# Reading mutations in a nanobody against a phage tail assembly protein

The target is a phage tail assembly protein from Bacillales.

Target sequence: MSRENTAVTTVEEPVYKLSRPFSFDGTEYTELSLDLDALTGEDMMSCERQLNATTNDVVYVKELSKLYLALVAAKAAKVPVEVIKKLPAKDFSKITMRVQNFLLA

Starting nanobody, numbered sequentially along the chain: QVQLVETGGGLVQPGGSLRLSCTASGFPVNSGLMIWVRQAPGKGLEWLSGINGRIDYASYADSVKGRFTISRDNAKNTLYLQMNSLQPDDTAVYFCARLTLIVDDDEGIIQIYWGQGTQVTVSS

Predicted starting complex, target first:
């Protein structure tokens, strides 16, 4: 990035460092790579299909659904959504907010 | 500063078509989340469709899927809702809205900007 281009403040980092090491299904995580800019429309449709298949509740605005945000985070990080859902609440909140900021920016 | 103005409502016969427009000012229509909702007489708000400008992705409520199409024209800064095969129970005031997230430290607040609405009446 040139100095002229960096006059625009970078908004987010693709890597999120967990508040503590987290183990799921034999794999230990210390960080998640949230490459949100690499997501495609097909990725988003896949997340919507998974949302619809896993909830009986009517989800009107999916960008406000914590489950949808977790599905998007999991897609970006290439992990099962169970990893996101089982994180400490502090990490879950920050990760889902980062996704929500990306979608609503 | 943010303003949304809906136009294009009116009276239409069953089976007819109508295109609603939502002209935005104070922000580009291809940013954030833009949605269409409606309110039938004596009813609550019903979400119909949304288009996410960041990822250019549109979604629809089951009740309008296949009949309604959300789109936008970035040059005119306008959001559209094309409504086909209209029936009497589509009669409502139709609103567009913009949803944004305001982030302060680790806190996020959803902010919603509404248009004034446009009446659609489907009657023979």
């Amino acid at each position: 990035m040139s100095r002229e281009n960096t006059a625009v403040t970078t908004v987010e980092e693709p890597v999120y460092k967990l508040s503590r090491p987290f183990s799921f299904d034999g794999t230990e995580y210390t960080e998640l790579s949230l490459d949100l800019d690499a997501l495609t429309g097909e990725d988003m449709m896949s997340c919507e299909r998974q949302l619809n298949a896993t909830t009986n509740d009517v989800v009107y605005v999916k960008e406000l659904s914590k489950l949808y945000l977790a599905l998007v985070a999991a897609k970006a990080a290439k992990v099962p959504v169970e990893v996101i859902k089982k994180l400490p609440a502090k990490d879950f909140s920050k990760i889902t907010m980062r996704v929500q900021n990306f979608l609503l920016a | 500063q943010v303003q949304l103005v809906e136009t294009g409502g009116g009276l239409v016969q069953p089976g007819g078509s109508l295109r609603l427009s939502c002209t935005a000012s104070g922000f580009p229509v291809n940013s954030g989340l833009m949605i269409w909702v409606r309110q039938a007489p004596g009813k609550g708000l019903e979400w119909l469709s949304g288009i996410n400008g960041r990822i250019d992705y549109a979604s629809y409520a089951d009740s309008v899927k296949g009949r309604f199409t959300i789109s936008r024209d970035n040059a005119k800064n306008t959001l559209y809702l094309q409504m086909n095969s209209l029936q009497p129970d589509d009669t409502a005031v139709y609103f567009c809205a913009r949803l944004t997230l305001i982030v302060d430290d680790d806190e996020g607040i959803i902010q919603i900007y509404w248009g004034q609405g446009t009446q659609v009446t489907v009657s023979s």

All structures and outcomes here are computed predictions, and none has been confirmed by experiment.

## D105->F

Q: The nanobody's D105, in CDR3, only grazes target M97. Is D105->F expected to raise affinity or lower it?

A: It is expected to do neither, so the starting nanobody remains the working design, the one each mutant is built on. F105 finds no stable partner, and neighbouring D106 loses its salt bridge to target K94. A hydrophobic ring probably offers little without a surface to cover.

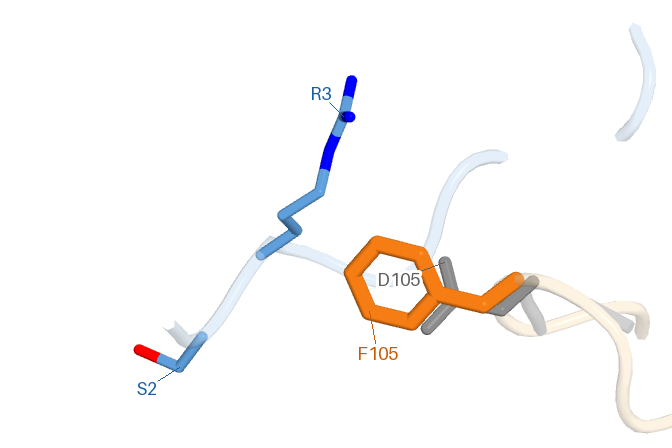
D105->F is shown with target S2 and R3, with the old side chain in gray, the new one in orange and target residues in blue. The close-ups each come from a single predicted structure, whose polar contacts are dashed; the text follows the consensus of the predictions, so the two can differ.

## V103->N

Q: V103 in CDR3 rests against target M97. Is the V103->N mutant predicted to be a poorer binder than the working design?

A: No, it is modelled as about equivalent, and valine stays. N103 makes no lasting contact. Elsewhere, binder L101 parts from target Q100, and binder N52 trades its hydrogen bond to target E63 for contact with target L103. The valine's contact seems dispensable.

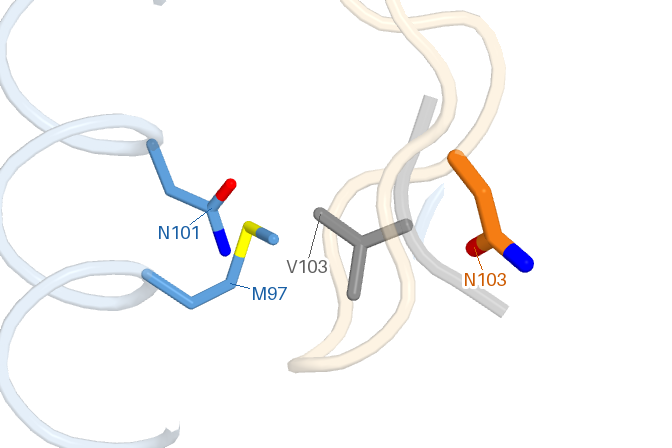
V103->N is shown with target M97 and N101.

## S31->K

Q: S31 in CDR1 lightly brushes A105, the target's last residue. Is the S31->K mutant predicted to be the better binder here?

A: Yes, it is predicted better and becomes the working design. K31 still only brushes A105. Binder N52 shifts from target E63 to L103, but it also does so in the neutral V103->N mutant, so the contacts do not explain the gain. Attraction between lysine and the target's terminal carboxylate is one possibility.

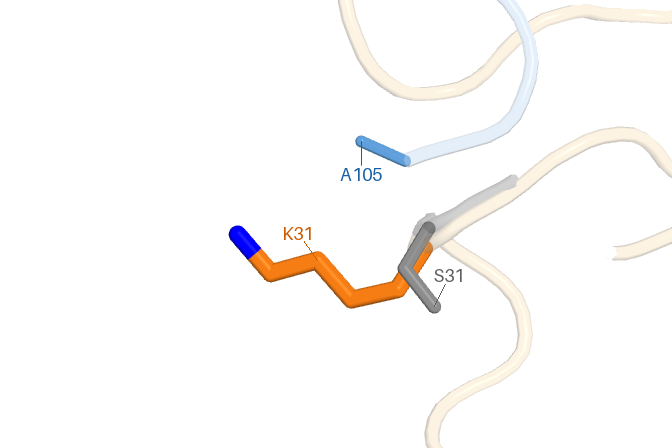
S31->K is shown with target A105.

## N52->T + L101->Q

Q: N52 in CDR2 touches target L103 and hydrogen-bonds to its backbone, while L101 in CDR3 lies against target Q100, N101 and L104. Is N52->T + L101->Q likely to strengthen binding?

A: Yes, stronger binding is predicted, and both mutations are carried forward. T52 only skims target E63 and L103. Q101 keeps the leucine's partners and adds hydrogen bonds to target Q100 and the backbone of target N101. Binder R54 gains contact and a backbone hydrogen bond with target A105, and binder I110 reaches target Q100. These additions may account for the gain, but neither mutation can be credited alone.

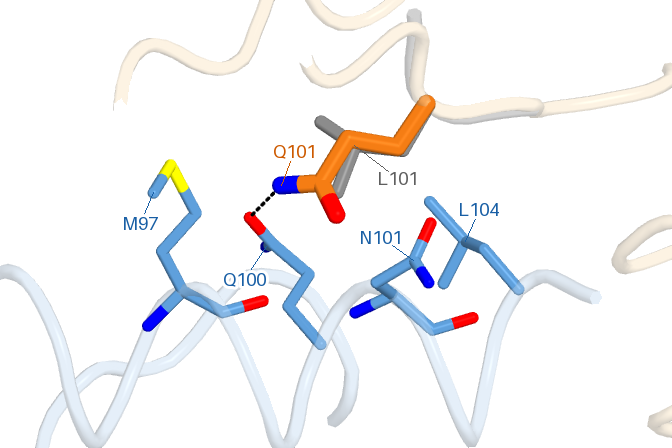
L101->Q is shown with target M97, Q100, N101 and L104.

## R54->F

Q: R54 in CDR2 forms a salt bridge with target D37, lies against target F102 and A105, and shares a backbone hydrogen bond with A105. Is R54->F expected to enhance or reduce affinity?

A: It is expected to reduce it, so arginine stays. F54 touches target M44, F102 and L103, but the links to D37 and A105 disappear, and binder I55 loses contact with F102. The new hydrophobic contacts apparently cannot replace the polar ones.

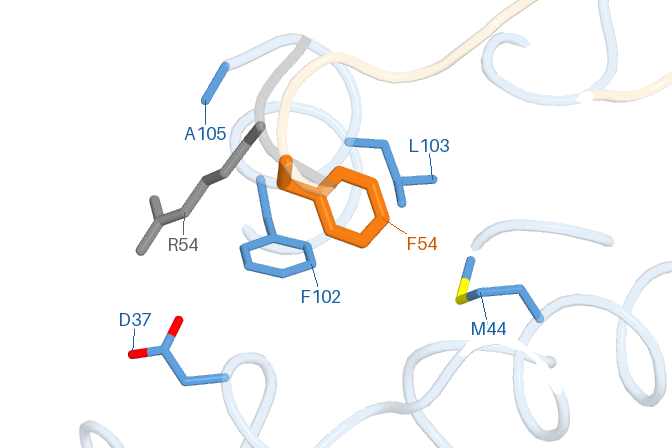
R54->F is shown with target D37, M44, F102, L103 and A105.

## R54->I

Q: The same binder arginine, spanning target D37, F102 and A105, now becomes a branched aliphatic residue. Is the R54->I mutant modelled as a poorer binder than the working design?

A: Yes, a far poorer one in the prediction, and it is set aside. I54 retains only F102. Like phenylalanine it cannot pair with D37, and its shorter side chain covers less of the target, which may explain the large loss.

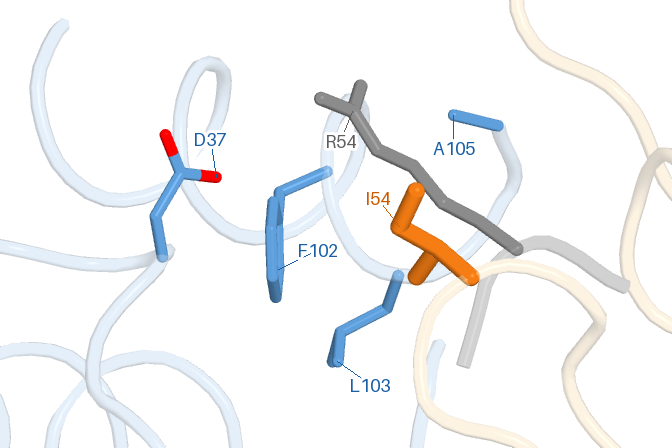
R54->I is shown with target D37, F102, L103 and A105.

## Y57->R + G108->F

Q: Y57 in CDR2 leans on target M44 and hydrogen-bonds to target E48, while G108 in CDR3 scarcely meets target M97. Is the Y57->R + G108->F mutant predicted to bind better?

A: No, it is predicted far worse, and the working design stands. The mutant cannot be placed reliably on the target, so there are no new contacts to interpret. This pair alone cannot show which mutation does the damage.

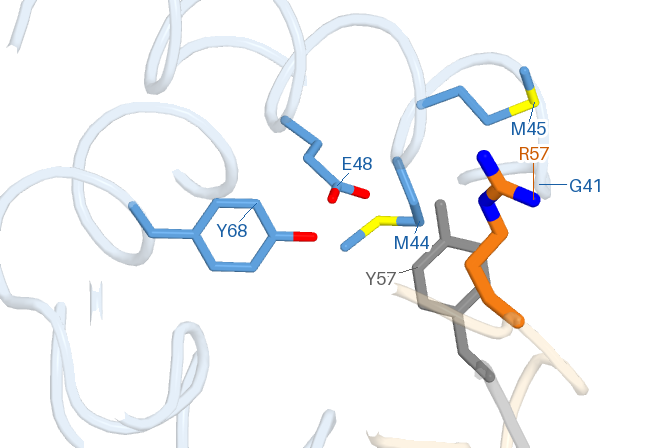
Y57->R is shown with target G41, M44, M45, E48 and Y68.

## Y57->V

Q: Binder Y57 reaches target M44 and E48, and valine is much smaller. Is Y57->V likely to strengthen binding?

A: No, it is predicted to weaken binding greatly, so tyrosine stays. V57 touches target G41 instead, and binder R54 loses its backbone hydrogen bond to target A105. Valine has no hydroxyl to offer E48 and is probably too short to fill the ring's place.

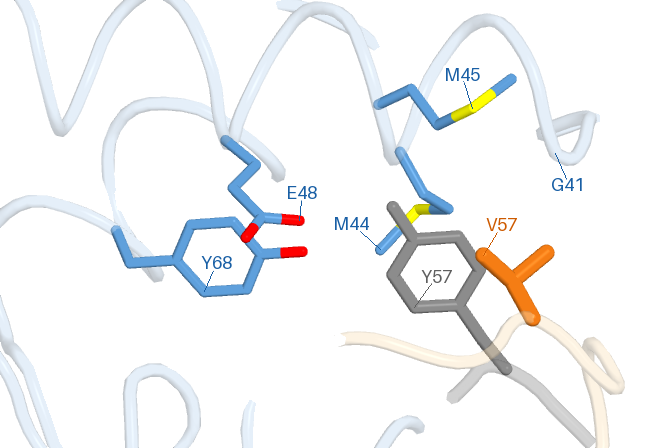
Y57->V is shown with target G41, M44, M45, E48 and Y68.

## Y57->R

Q: Binder Y57, the partner of target M44 and E48, now becomes arginine with no accompanying mutation. Is Y57->R expected to raise or lower affinity?

A: It is expected to lower it sharply and is not kept. R57 lies along target M44 and M45 and forms a salt bridge with E48, yet binder R54 loses its hold on target A105. Valine also disturbs that link, so tyrosine may help position CDR2. Y57->R evidently suffices for a large loss, while the effect of G108->F alone remains unknown.

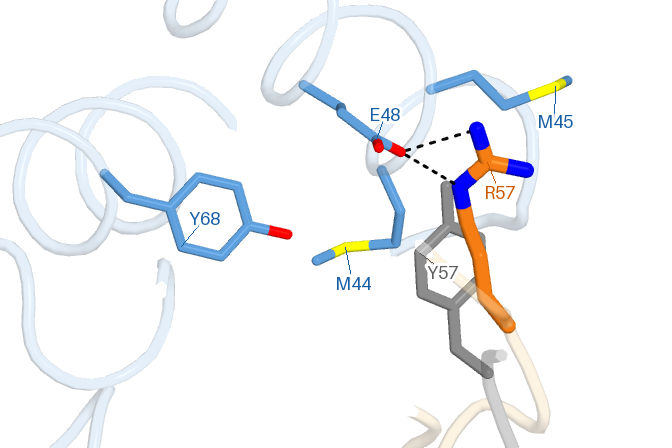
Y57->R is shown with target M44, M45, E48 and Y68.

## L33->F

Q: L33 in CDR1 nestles against target E63 and L104. Is the L33->F mutant a poorer predicted binder than the working design?

A: Yes, it is computed to be much poorer, and leucine stays. F33 keeps both partners, reaches target V61 and makes a backbone hydrogen bond with L104, while binder R54 no longer rests against target A105. The ring may be too bulky for this spot, disturbing the nearby fit even as it adds contacts.

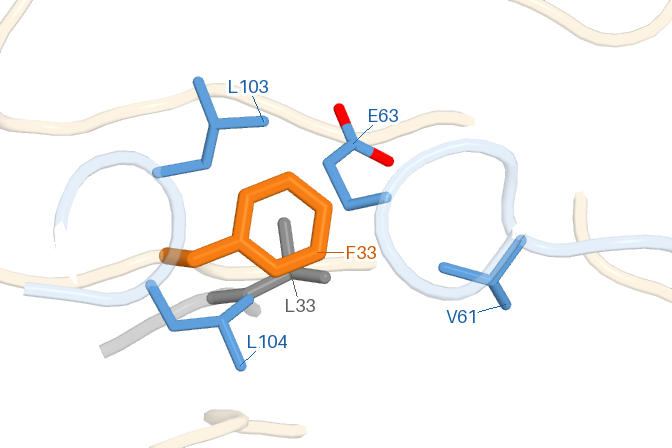
L33->F is shown with target V61, E63, L103 and L104.

## S59->D

Q: S59 in CDR2 hydrogen-bonds to target K62. Is the S59->D mutant predicted to be the better binder?

A: No, it is predicted worse, so serine stays. D59 contacts K62 and forms a salt bridge with it, and binder Y57 settles against target E48. However, the new carboxylate also sits close to the negative E48. Repulsion there probably outweighs the attraction to the lysine.

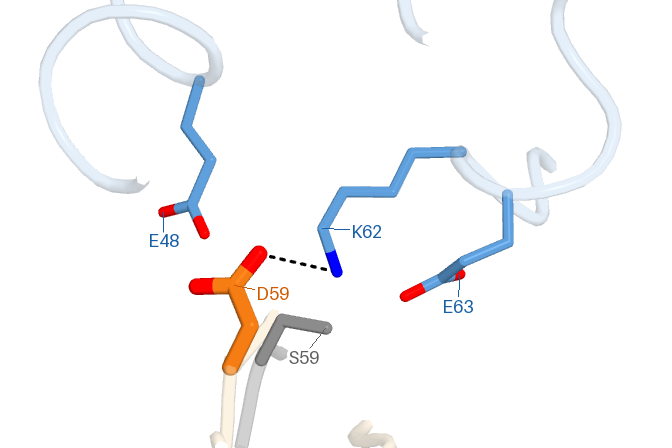
S59->D is shown with target E48, K62 and E63.

## Q101->M

Q: Q101 in CDR3 lies against target Q100, N101 and L104, hydrogen-bonding to Q100 and the backbone of N101. Is Q101->M likely to strengthen binding?

A: Yes, tighter binding is predicted, and M101 joins the working design. It gives up the hydrogen bonds but keeps the same neighbours and adds target M97. A long, flexible, nonpolar side chain seems to suit this helix face, perhaps because it is easier to remove from water than an amide.

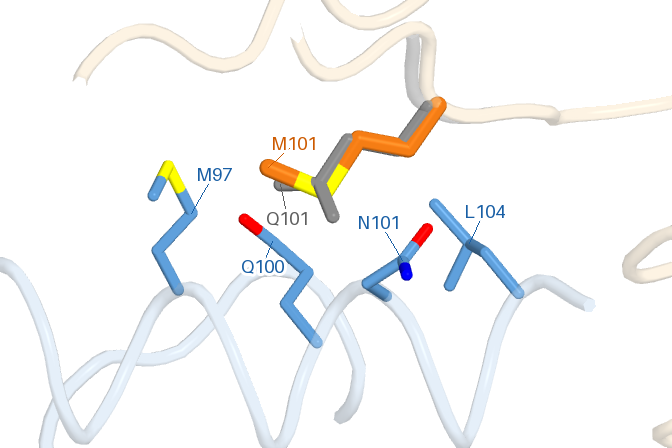
Q101->M is shown with target M97, Q100, N101 and L104.

## G108->I + I110->Y

Q: In CDR3, G108 makes only glancing contact with target M97, while I110 sits against target L64 and Q100. Is G108->I + I110->Y expected to enhance or reduce affinity?

A: It is expected to reduce it greatly, and neither mutation is kept. I108 presses against M97, and Y110 keeps the isoleucine's partners while hydrogen-bonding to Q100. Binder V103 loses contact with target N101. These changes hardly explain so large a drop. Added bulk or the loss of a flexible glycine may strain the loop, but the mutations cannot be judged separately.

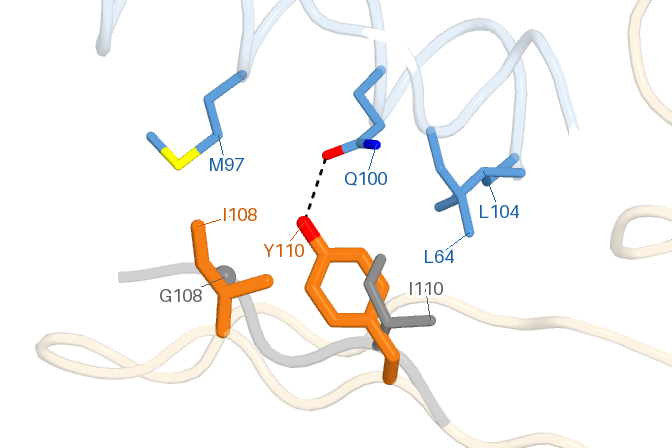
G108->I + I110->Y is shown with target L64, M97, Q100 and L104.

## T52->H

Q: T52 in CDR2 only skims target E63 and L103. Is the T52->H mutant predicted to bind more poorly than the working design?

A: No, it is modelled as an equivalent binder, and threonine stays. H52 fits against both residues and hydrogen-bonds to E63. The cost of burying polar groups may cancel what these contacts provide.

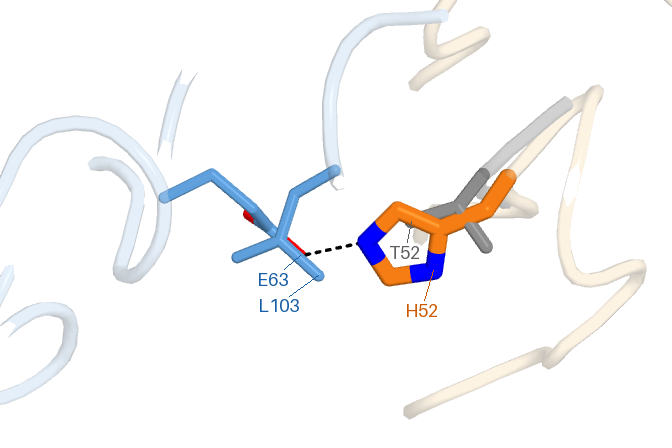
T52->H is shown with target E63 and L103.

## D104->E

Q: D104 in CDR3 has no persistent partner on the target. Is the D104->E mutant predicted to be the better binder here?

A: No, it is predicted comparable and is not adopted. E104 also stays free of the target, although binder Y57 picks up contact with target M45. Lengthening an unengaged side chain while keeping its charge probably changes little.

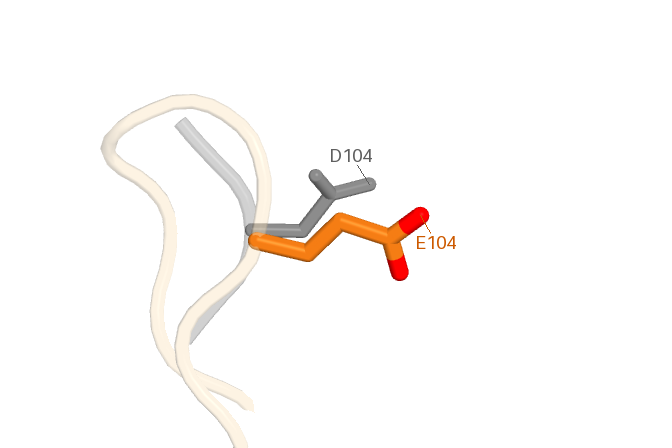
D104->E is shown with no target residue near enough to draw.

## R54->Y

Q: Binder R54 pairs its charge with target D37 and also holds target F102 and A105. Is R54->Y likely to strengthen binding?

A: No, weaker binding is predicted, and arginine stays. Y54 touches D37 and F102 and hydrogen-bonds to D37, but loses A105. Tyrosine, phenylalanine and isoleucine all forfeit both the salt bridge and the A105 link, which suggests that arginine's combination of charge and reach matters.

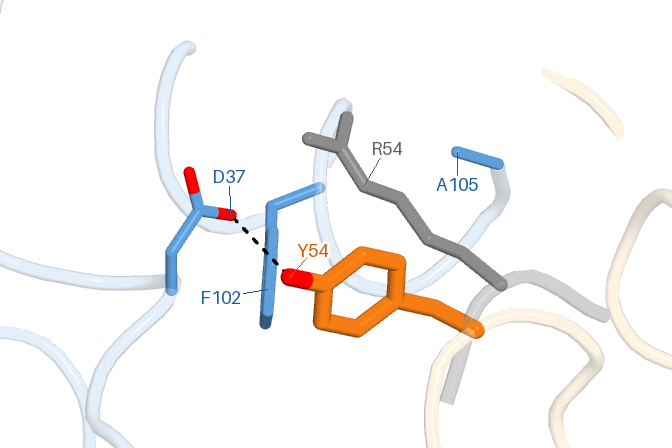
R54->Y is shown with target D37, F102 and A105.

## D105->W

Q: In the working design, D105 of CDR3 makes no lasting contact with the target. Is D105->W expected to raise affinity or lower it?

A: It is expected to do neither, so aspartate stays. W105 finds no regular partner either. As with phenylalanine, the ring probably lies outside the interface, where size and charge count for little.

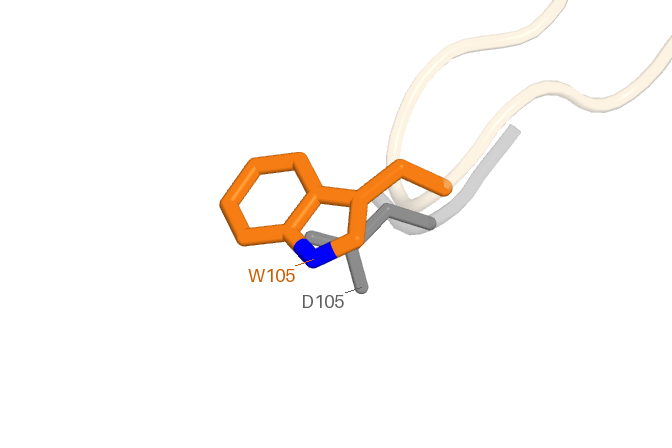
D105->W is shown with no target residue close enough to appear.

## The final design and what this target wants

The best design carries S31->K + N52->T + L101->M, with methionine arriving by way of glutamine. It is predicted to bind far better than the starting nanobody, and its interface is modelled with confidence.

Final sequence: QVQLVETGGGLVQPGGSLRLSCTASGFPVNKGLMIWVRQAPGKGLEWLSGITGRIDYASYADSVKGRFTISRDNAKNTLYLQMNSLQPDDTAVYFCARLTMIVDDDEGIIQIYWGQGTQVTVSS

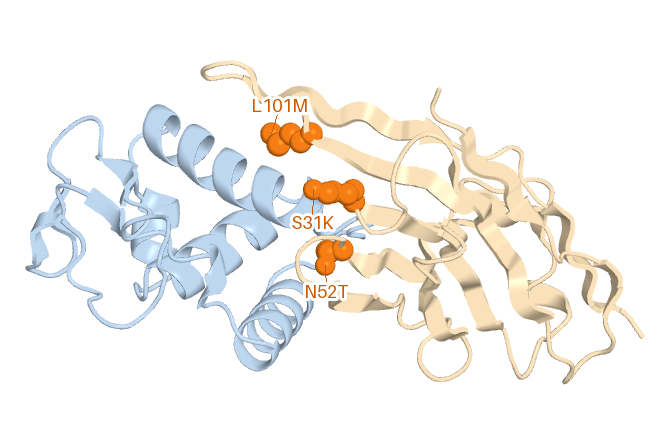
The whole final complex is shown with the target in pale blue, the binder in pale orange and the side chains that differ from the start as orange spheres.

In CDR2, the predictions favor a long, positive arginine at 54 for target D37, F102 and A105, and tyrosine at 57, with a ring for target M44 and a hydroxyl for target E48. At binder position 59 they prefer neutral serine, which bonds to target K62 without repelling E48. In CDR1 they favor leucine at 33, against target E63 and L104, and, for less clear reasons, lysine at 31. In CDR3 they favor flexible, nonpolar methionine at 101, along the target helix from M97 to L104.

Binder W47, I55, L99 and I110 supply further hydrophobic contacts, though none is tested alone. Binder positions 52, 103, 104 and 105 tolerate the single mutations tried, without benefit.

The predictions argue against replacing binder R54 or Y57, putting a bulky ring at 33, placing an acid at 59, or enlarging 108 and 110 together. They favor side chains that fit their whole neighbourhood, since an extra contact or salt bridge can still accompany weaker predicted binding.